# Side-chain swaps in a minibinder against an aphid DUF4806 protein

The target was a DUF4806 domain-containing protein from Aphidinae.

Target sequence: MQEKMYEKLCDHTTSVNTGEDMFENVLMCIDNDECLNEMEEKLVSDMSHRKKVIKELARLRGQTLSETVRKIMQALFTDDLLTKYSYIGFKGKKNFSTLQICSIIFESIRQMKPFSAVPNVEVEKPLKNWMAQASNRIKKTVEKKVLTSDTNSI

Starting binder: NEDDEIIYFEDYAEYLAPFLQKLSYDDQDEAYEIIGFEPMTKKEFKKKYKKAKKKFKKKLLAQ

This is the structural model for those sequences.
Amino acid sequence: MQEKMYEKLCDHTTSVNTGEDMFENVLMCIDNDECLNEMEEKLVSDMSHRKKVIKELARLRGQTLSETVRKIMQALFTDDLLTKYSYIGFKGKKNFSTLQICSIIFESIRQMKPFSAVPNVEVEKPLKNWMAQASNRIKKTVEKKVLTSDTNSI
Amino acid sequence: NEDDEIIYFEDYAEYLAPFLQKLSYDDQDEAYEIIGFEPMTKKEFKKKYKKAKKKFKKKLLAQ
Repeated sequence: MQEKMYEKLCDHTTSVNTGEDMFENVLMCIDNDECLNEMEEKLVSDMSHRKKVIKELARLRGQTLSETVRKIMQALFTDDLLTKYSYIGFKGKKNFSTLQICSIIFESIRQMKPFSAVPNVEVEKPLKNWMAQASNRIKKTVEKKVLTSDTNSI
Repeated sequence: NEDDEIIYFEDYAEYLAPFLQKLSYDDQDEAYEIIGFEPMTKKEFKKKYKKAKKKFKKKLLAQ
């Protein structure tokens, strides 16, 4: 029922090689800035949608906080998009921490019983790690393709 | 002088990538508990990185 109401916004199969091929059918795979801006506007203007997104992300609980954050981030974003962001906007990258979707990630984790009392700083750690490694996950995927030449290998 | 330079998480996380890629995601989390996420001097980073490498030395050699 719920799956029929939601469509994939991006081709999650193109990012399946960035890590674990876990849960692809979360609604809001965001792969470009235009899609992200539209999502951000809707999260501000439509509280019913905001609550629905929070509930959907809360279903992605893993065994640990770090695994949970990975599952959420994999469901929401492609690595190509994440390379444009850093948590606080370091060195000309866009600031992830000011996004509405970032606030929703924290809200979703607080709804998970094992993590309801976890301080924000402990959620920030796996977020920063996932974002900082995005370019390296892309690089690793390219290196696995036989037809793709090494970009710096001579 | 250079050892006193502050290095930020986004920069040293990129530097760690070859080491981290050899670890499971759970082991990467443990490595980051040793290294941290805060800005630090290059001297402090080298010390923490050495500690993390030592922790996983046996496990990586057994692969």

All structures and binding effects described here were predicted by computer, and none was measured.

## The binder's helices and loop position 37

The first variant swapped D to N at position 29, in the binder's second helix, and the predicted effect was negative. The swap removed a charge while keeping the side chain's size. Neither this variant nor its parent, the starting design, could be placed reliably on the target, so no contact explained the loss.

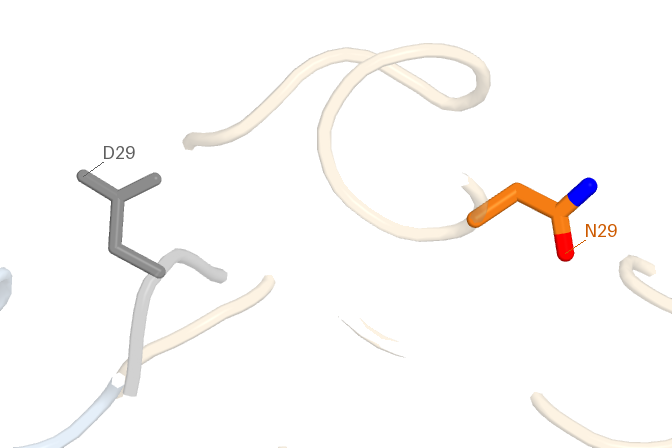
D to N at binder position 29, with the old side chain (gray) overlaid on the new (orange) and no target residue (blue in other close-ups) near enough to draw. Dashes in these pictures mark polar contacts in a single prediction; some don't hold up in repeat predictions, and the text doesn't count them.

Pairing D to N at position 11, in the first helix, with Q to E at position 28, in the second, also had a negative predicted effect. The binder's placement stayed uncertain, and neither swap could be blamed alone.

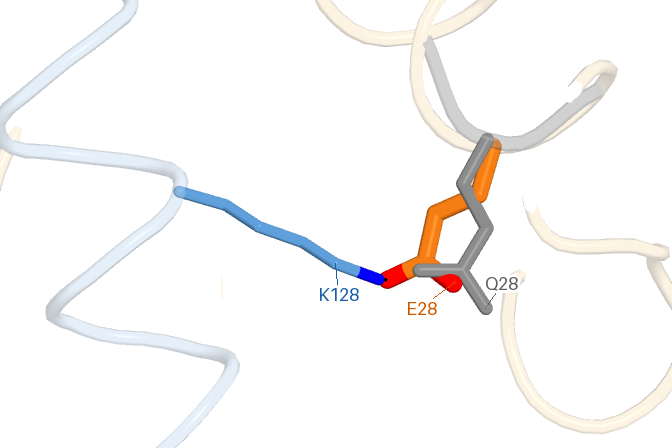
Q to E at binder position 28, with the old binder overlaid on the new pose and target K128 drawn.

The next variant combined E to T at position 14, in the first helix, with F to S at loop position 37. Its predicted effect was neutral. Binder S37 formed a hydrogen bond with target K128, while T14 found no lasting partner. The starting design remained the parent.

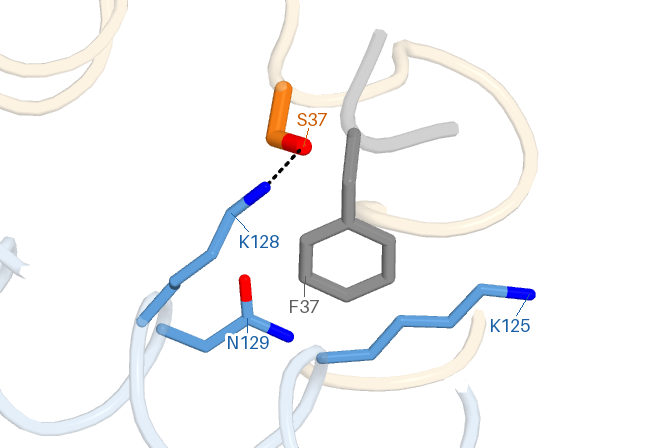
F to S at binder position 37, with target K125, K128 and N129.

For Y to R at position 25, in the second helix, the predicted effect was negative. An aromatic ring gave way to a flexible, positively charged chain, but neither model was reliable enough to show what that changed at the interface.

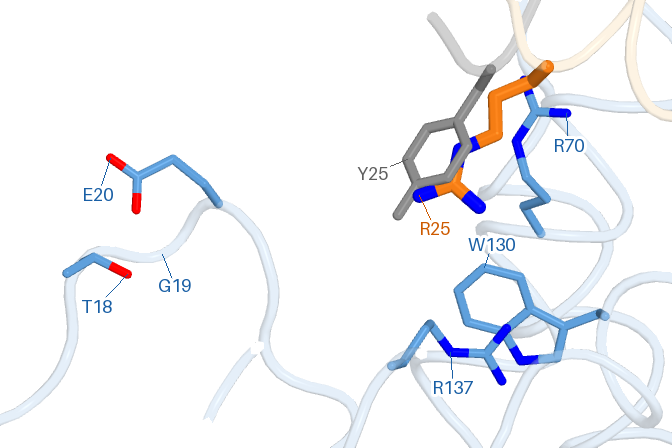
Y to R at binder position 25, with target residues including R70, W130 and R137.

Swapping E to R at position 10 likewise came out negative in the prediction. This reversed a charge early in the first helix and left the binding mode unresolved.

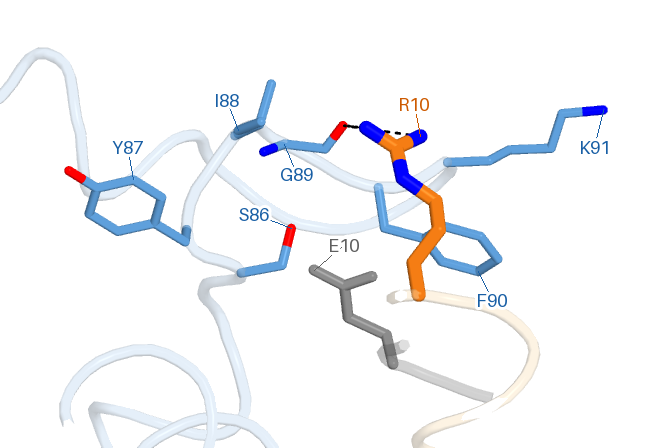
E to R at binder position 10, with target S86 through K91.

E to Q at position 14 made no appreciable difference to predicted binding. With an amide in place of the acid, the binder still had no settled position on the target.

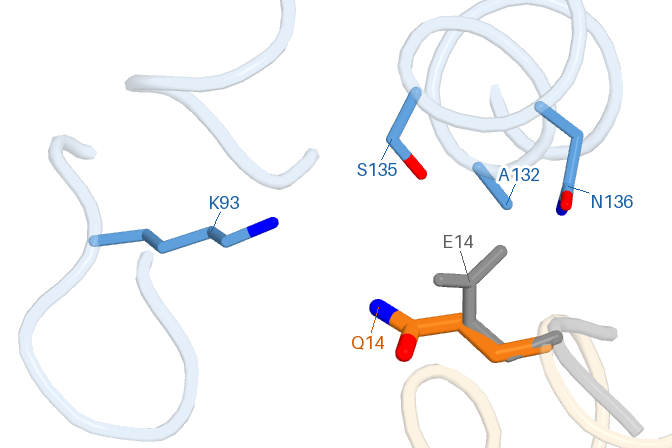
E to Q at binder position 14, with target K93, A132, S135 and N136.

The predicted effect of L to F at position 20, in the first helix, was neutral too. Placement was uncertain with either hydrophobic side chain, so the result said little about how much room the site offered.

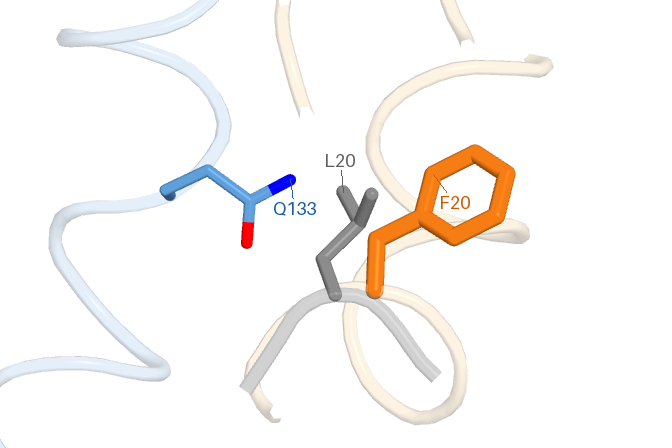
L to F at binder position 20, with target Q133.

E to D at position 14 left predicted binding about where it was. Shortening the acid defined the interface no better than neutralizing it had, and the parent was still the starting design.

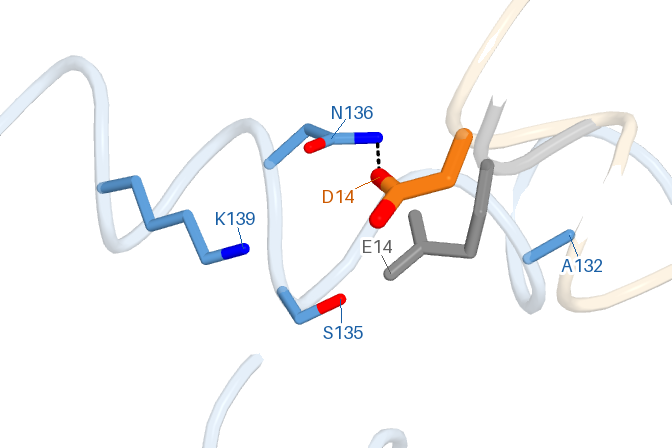
E to D at binder position 14, with target A132, S135, N136 and K139.

Another variant joined A to S at position 17, in the first helix, with F to Y at position 37. The predicted effect was strongly positive. The binder now took up a defined position, with its Y37 resting against target K125, although S17 had no consistent contact. Tyrosine keeps a ring that can lie along the hydrocarbon part of a lysine and adds a hydroxyl suited to a polar surface. That may have helped, but this variant could not divide the credit. Both swaps passed into the new parent.

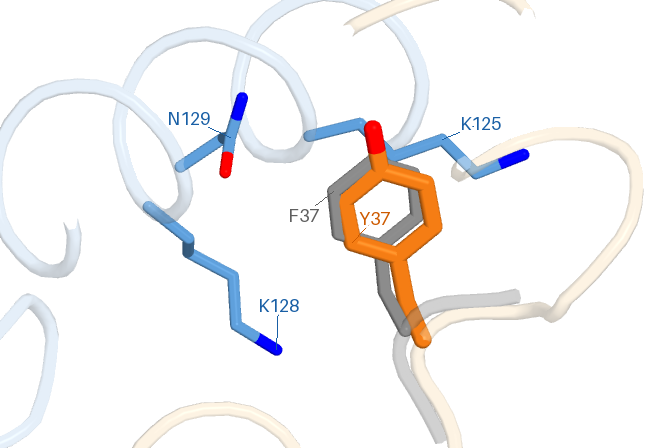
F to Y at binder position 37, with target K125, K128 and N129.

## The target loop around F90

Y to L at position 8, in a binder loop, had a neutral predicted effect. Leucine lay against target F90 as tyrosine had, suggesting that this contact needed a nonpolar surface more than a ring. Elsewhere, binder F9 shifted from target N129 to A132, binder S17 reached target Q133 and N136, and binder E14 let go of target K93 and S135. The parent kept Y8.

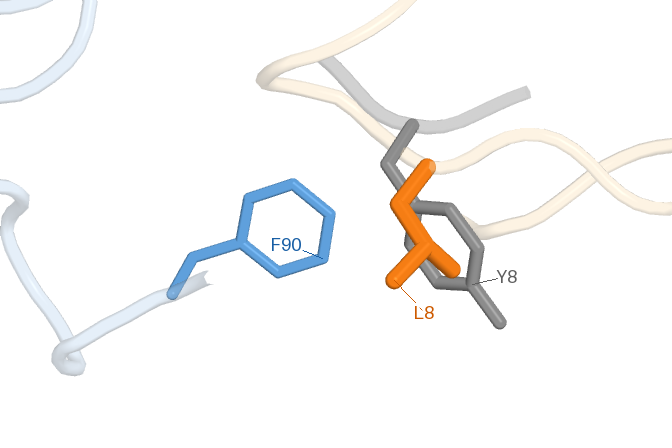
Y to L at binder position 8, with target F90.

With E to Q at position 10, the predicted effect was positive. Both side chains leaned on target F90, and the contacts that changed lay elsewhere. Binder S17 gained a hydrogen bond to target N136, binder E33 settled against target K125, and binder F9 moved from target N129 to A132. Binder E14 lost its salt bridge to target K93 and its hydrogen bond to S135.

A neutral amide may be easier than a charged group to hold against a phenyl ring. That reading would also fit the earlier setback with arginine, though it came in a different parent. Q10 was carried forward.

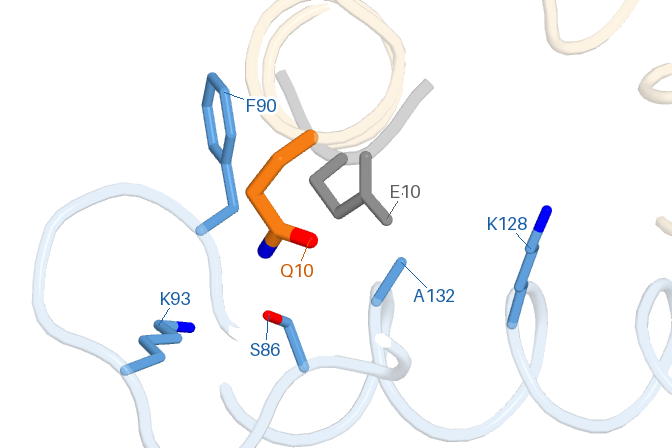
E to Q at binder position 10, with target S86, F90, K93, K128 and A132.

## The target helix from E122 to A132

Swapping Y to N at position 37 had a strongly negative predicted effect. In the parent, the tyrosine lay across target K125, K128 and N129 and hydrogen-bonded to N129. Asparagine kept that bond, still touched K125 and even bonded to its backbone, but lost the packing against K128 and N129. Binder D29 also lost its hydrogen bonds to target S66 and N129, and binder E33 no longer rested on K125. The likely lesson was that a small polar group could not replace the ring's broad surface.

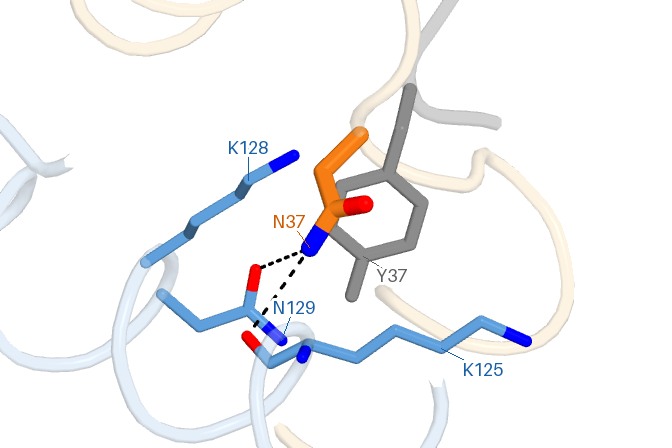
Y to N at binder position 37, with target K125, K128 and N129.

For F to G at position 9, in the first helix, the predicted effect was again large and negative. The phenyl ring had sat against target K128 and A132, and without it the binder could no longer be placed with confidence. Glycine both removes the side chain and tends to loosen helices, so either could have contributed.

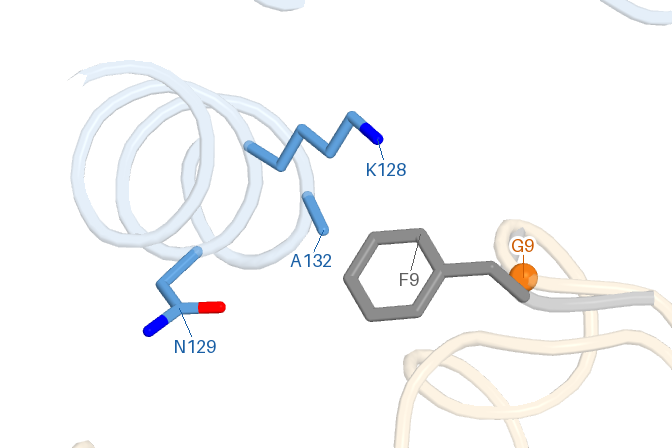
F to G at binder position 9, overlaid on the parent's pose, with target K128, N129 and A132.

E to D at position 33, in the second helix, proved negative for predicted binding. The glutamate had lain along target K125 and formed a salt bridge with it, despite the like charge of target E122 nearby. Aspartate only grazed K125. Since the charge was unchanged, the loss probably came from its shorter reach. The parent retained Y37, F9 and E33.

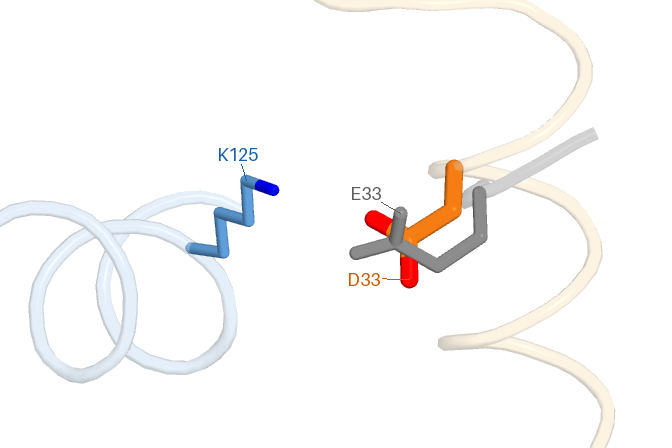
E to D at binder position 33, with target K125.

## The target helix from Q133 to K140

Q to N at position 21, in the first helix, had a strongly positive predicted effect. Glutamine had hydrogen-bonded to target Q133, rested on N136 and made a backbone hydrogen bond with K140. Asparagine instead bonded to N136 and lay against K140. Binder S17 gave up its own bond to target N136, and binder E14 regained its salt bridge with target K93. The shorter amide may have matched the spacing of this part of the helix better. This variant became the parent.

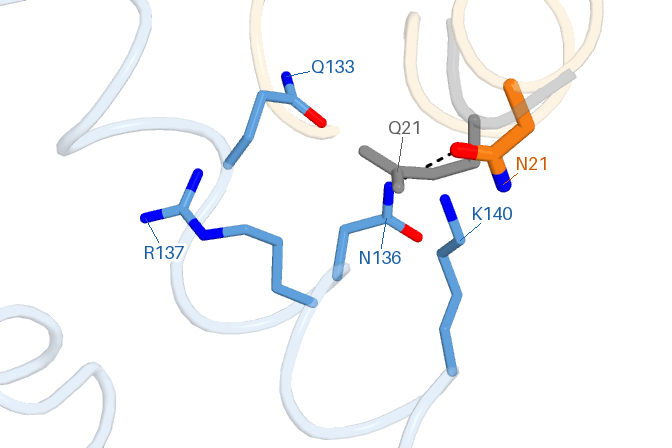
Q to N at binder position 21, with target Q133, N136, R137 and K140.

When N to S at position 21 was combined with E to S at position 33, the predicted effect was negative. Binder S21 made only a backbone hydrogen bond with target K140, in place of the asparagine's contacts with N136 and K140. Binder S33 had no hold on target K125, and the salt bridge from binder E14 to target K93 disappeared. Both serines may have been too short, but their effects could not be separated.

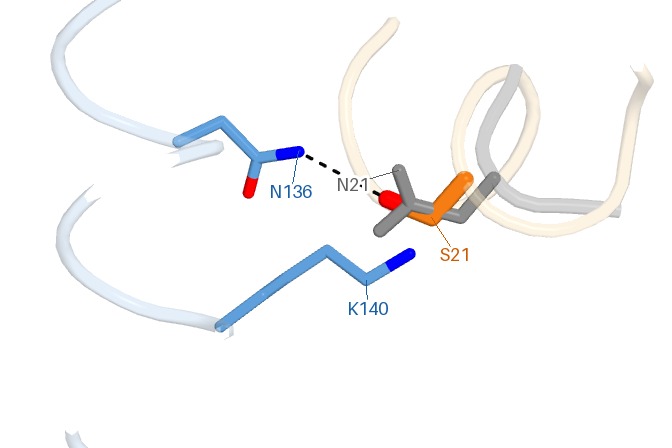
N to S at binder position 21, with target N136 and K140.

L to F at position 20 came up again, now in the N21 parent, and its predicted effect was strongly negative. Leucine had only brushed target Q133, and phenylalanine made no stable contact. Binder S17 lost its hydrogen bond to Q133, binder Y32 came to rest on that residue, and binder N21 traded its packing on target K140 for a backbone hydrogen bond. The bulkier ring may have disturbed its neighbours. A swap that had looked harmless in a poorly defined complex was costly in a well-defined one.

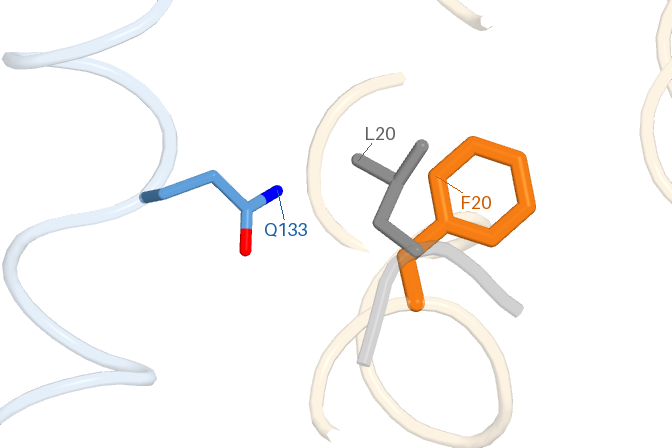
L to F at binder position 20 in the later parent, with target Q133.

## The whole interface

The best design carried E to Q at position 10, A to S at position 17, Q to N at position 21 and F to Y at position 37. Their combined predicted effect was strongly positive relative to the start, and the interface was modelled with confidence.

Final binder: NEDDEIIYFQDYAEYLSPFLNKLSYDDQDEAYEIIGYEPMTKKEFKKKYKKAKKKFKKKLLAQ

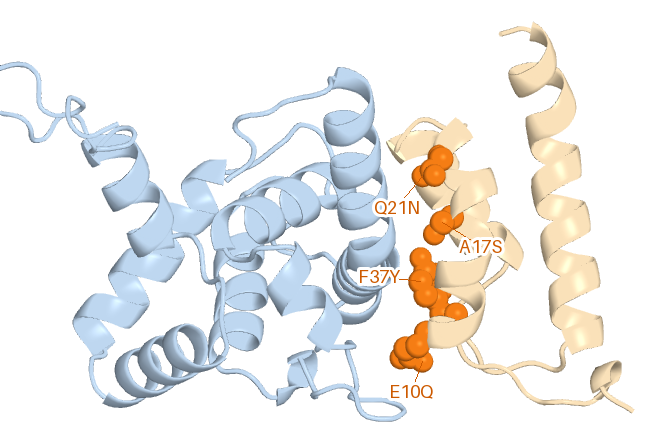
The final complex, with the target pale blue, the binder pale orange and the side chains that differ from the start as orange spheres.

The predictions favored aromatic rings against the target helix from K125 to A132: tyrosine at binder position 37, covering K125, K128 and N129, and phenylalanine at position 9, against K128 and A132. Among polar side chains, length mattered. Binder position 33 did best with a glutamate long enough to reach target K125, and position 21 with an asparagine meeting target N136 and K140. Beside target F90, neutral glutamine was preferred at binder position 10, while position 8 accepted tyrosine or leucine.

In the final model, binder S17 and Y32 also hydrogen-bonded to target Q133, and binder Y25 lay against target R70 and W130. Binder D11, E14 and D29 paired with target K91, K93 and R70, respectively. None of these binder residues was swapped alone in a well-defined complex, so their individual worth was less certain.

The predictions argued against replacing the rings at binder positions 9 and 37 with small residues, shortening E33, or putting phenylalanine at position 20 once the interface had formed. With less structural support, they also disfavored arginine at positions 10 and 25 and asparagine at position 29.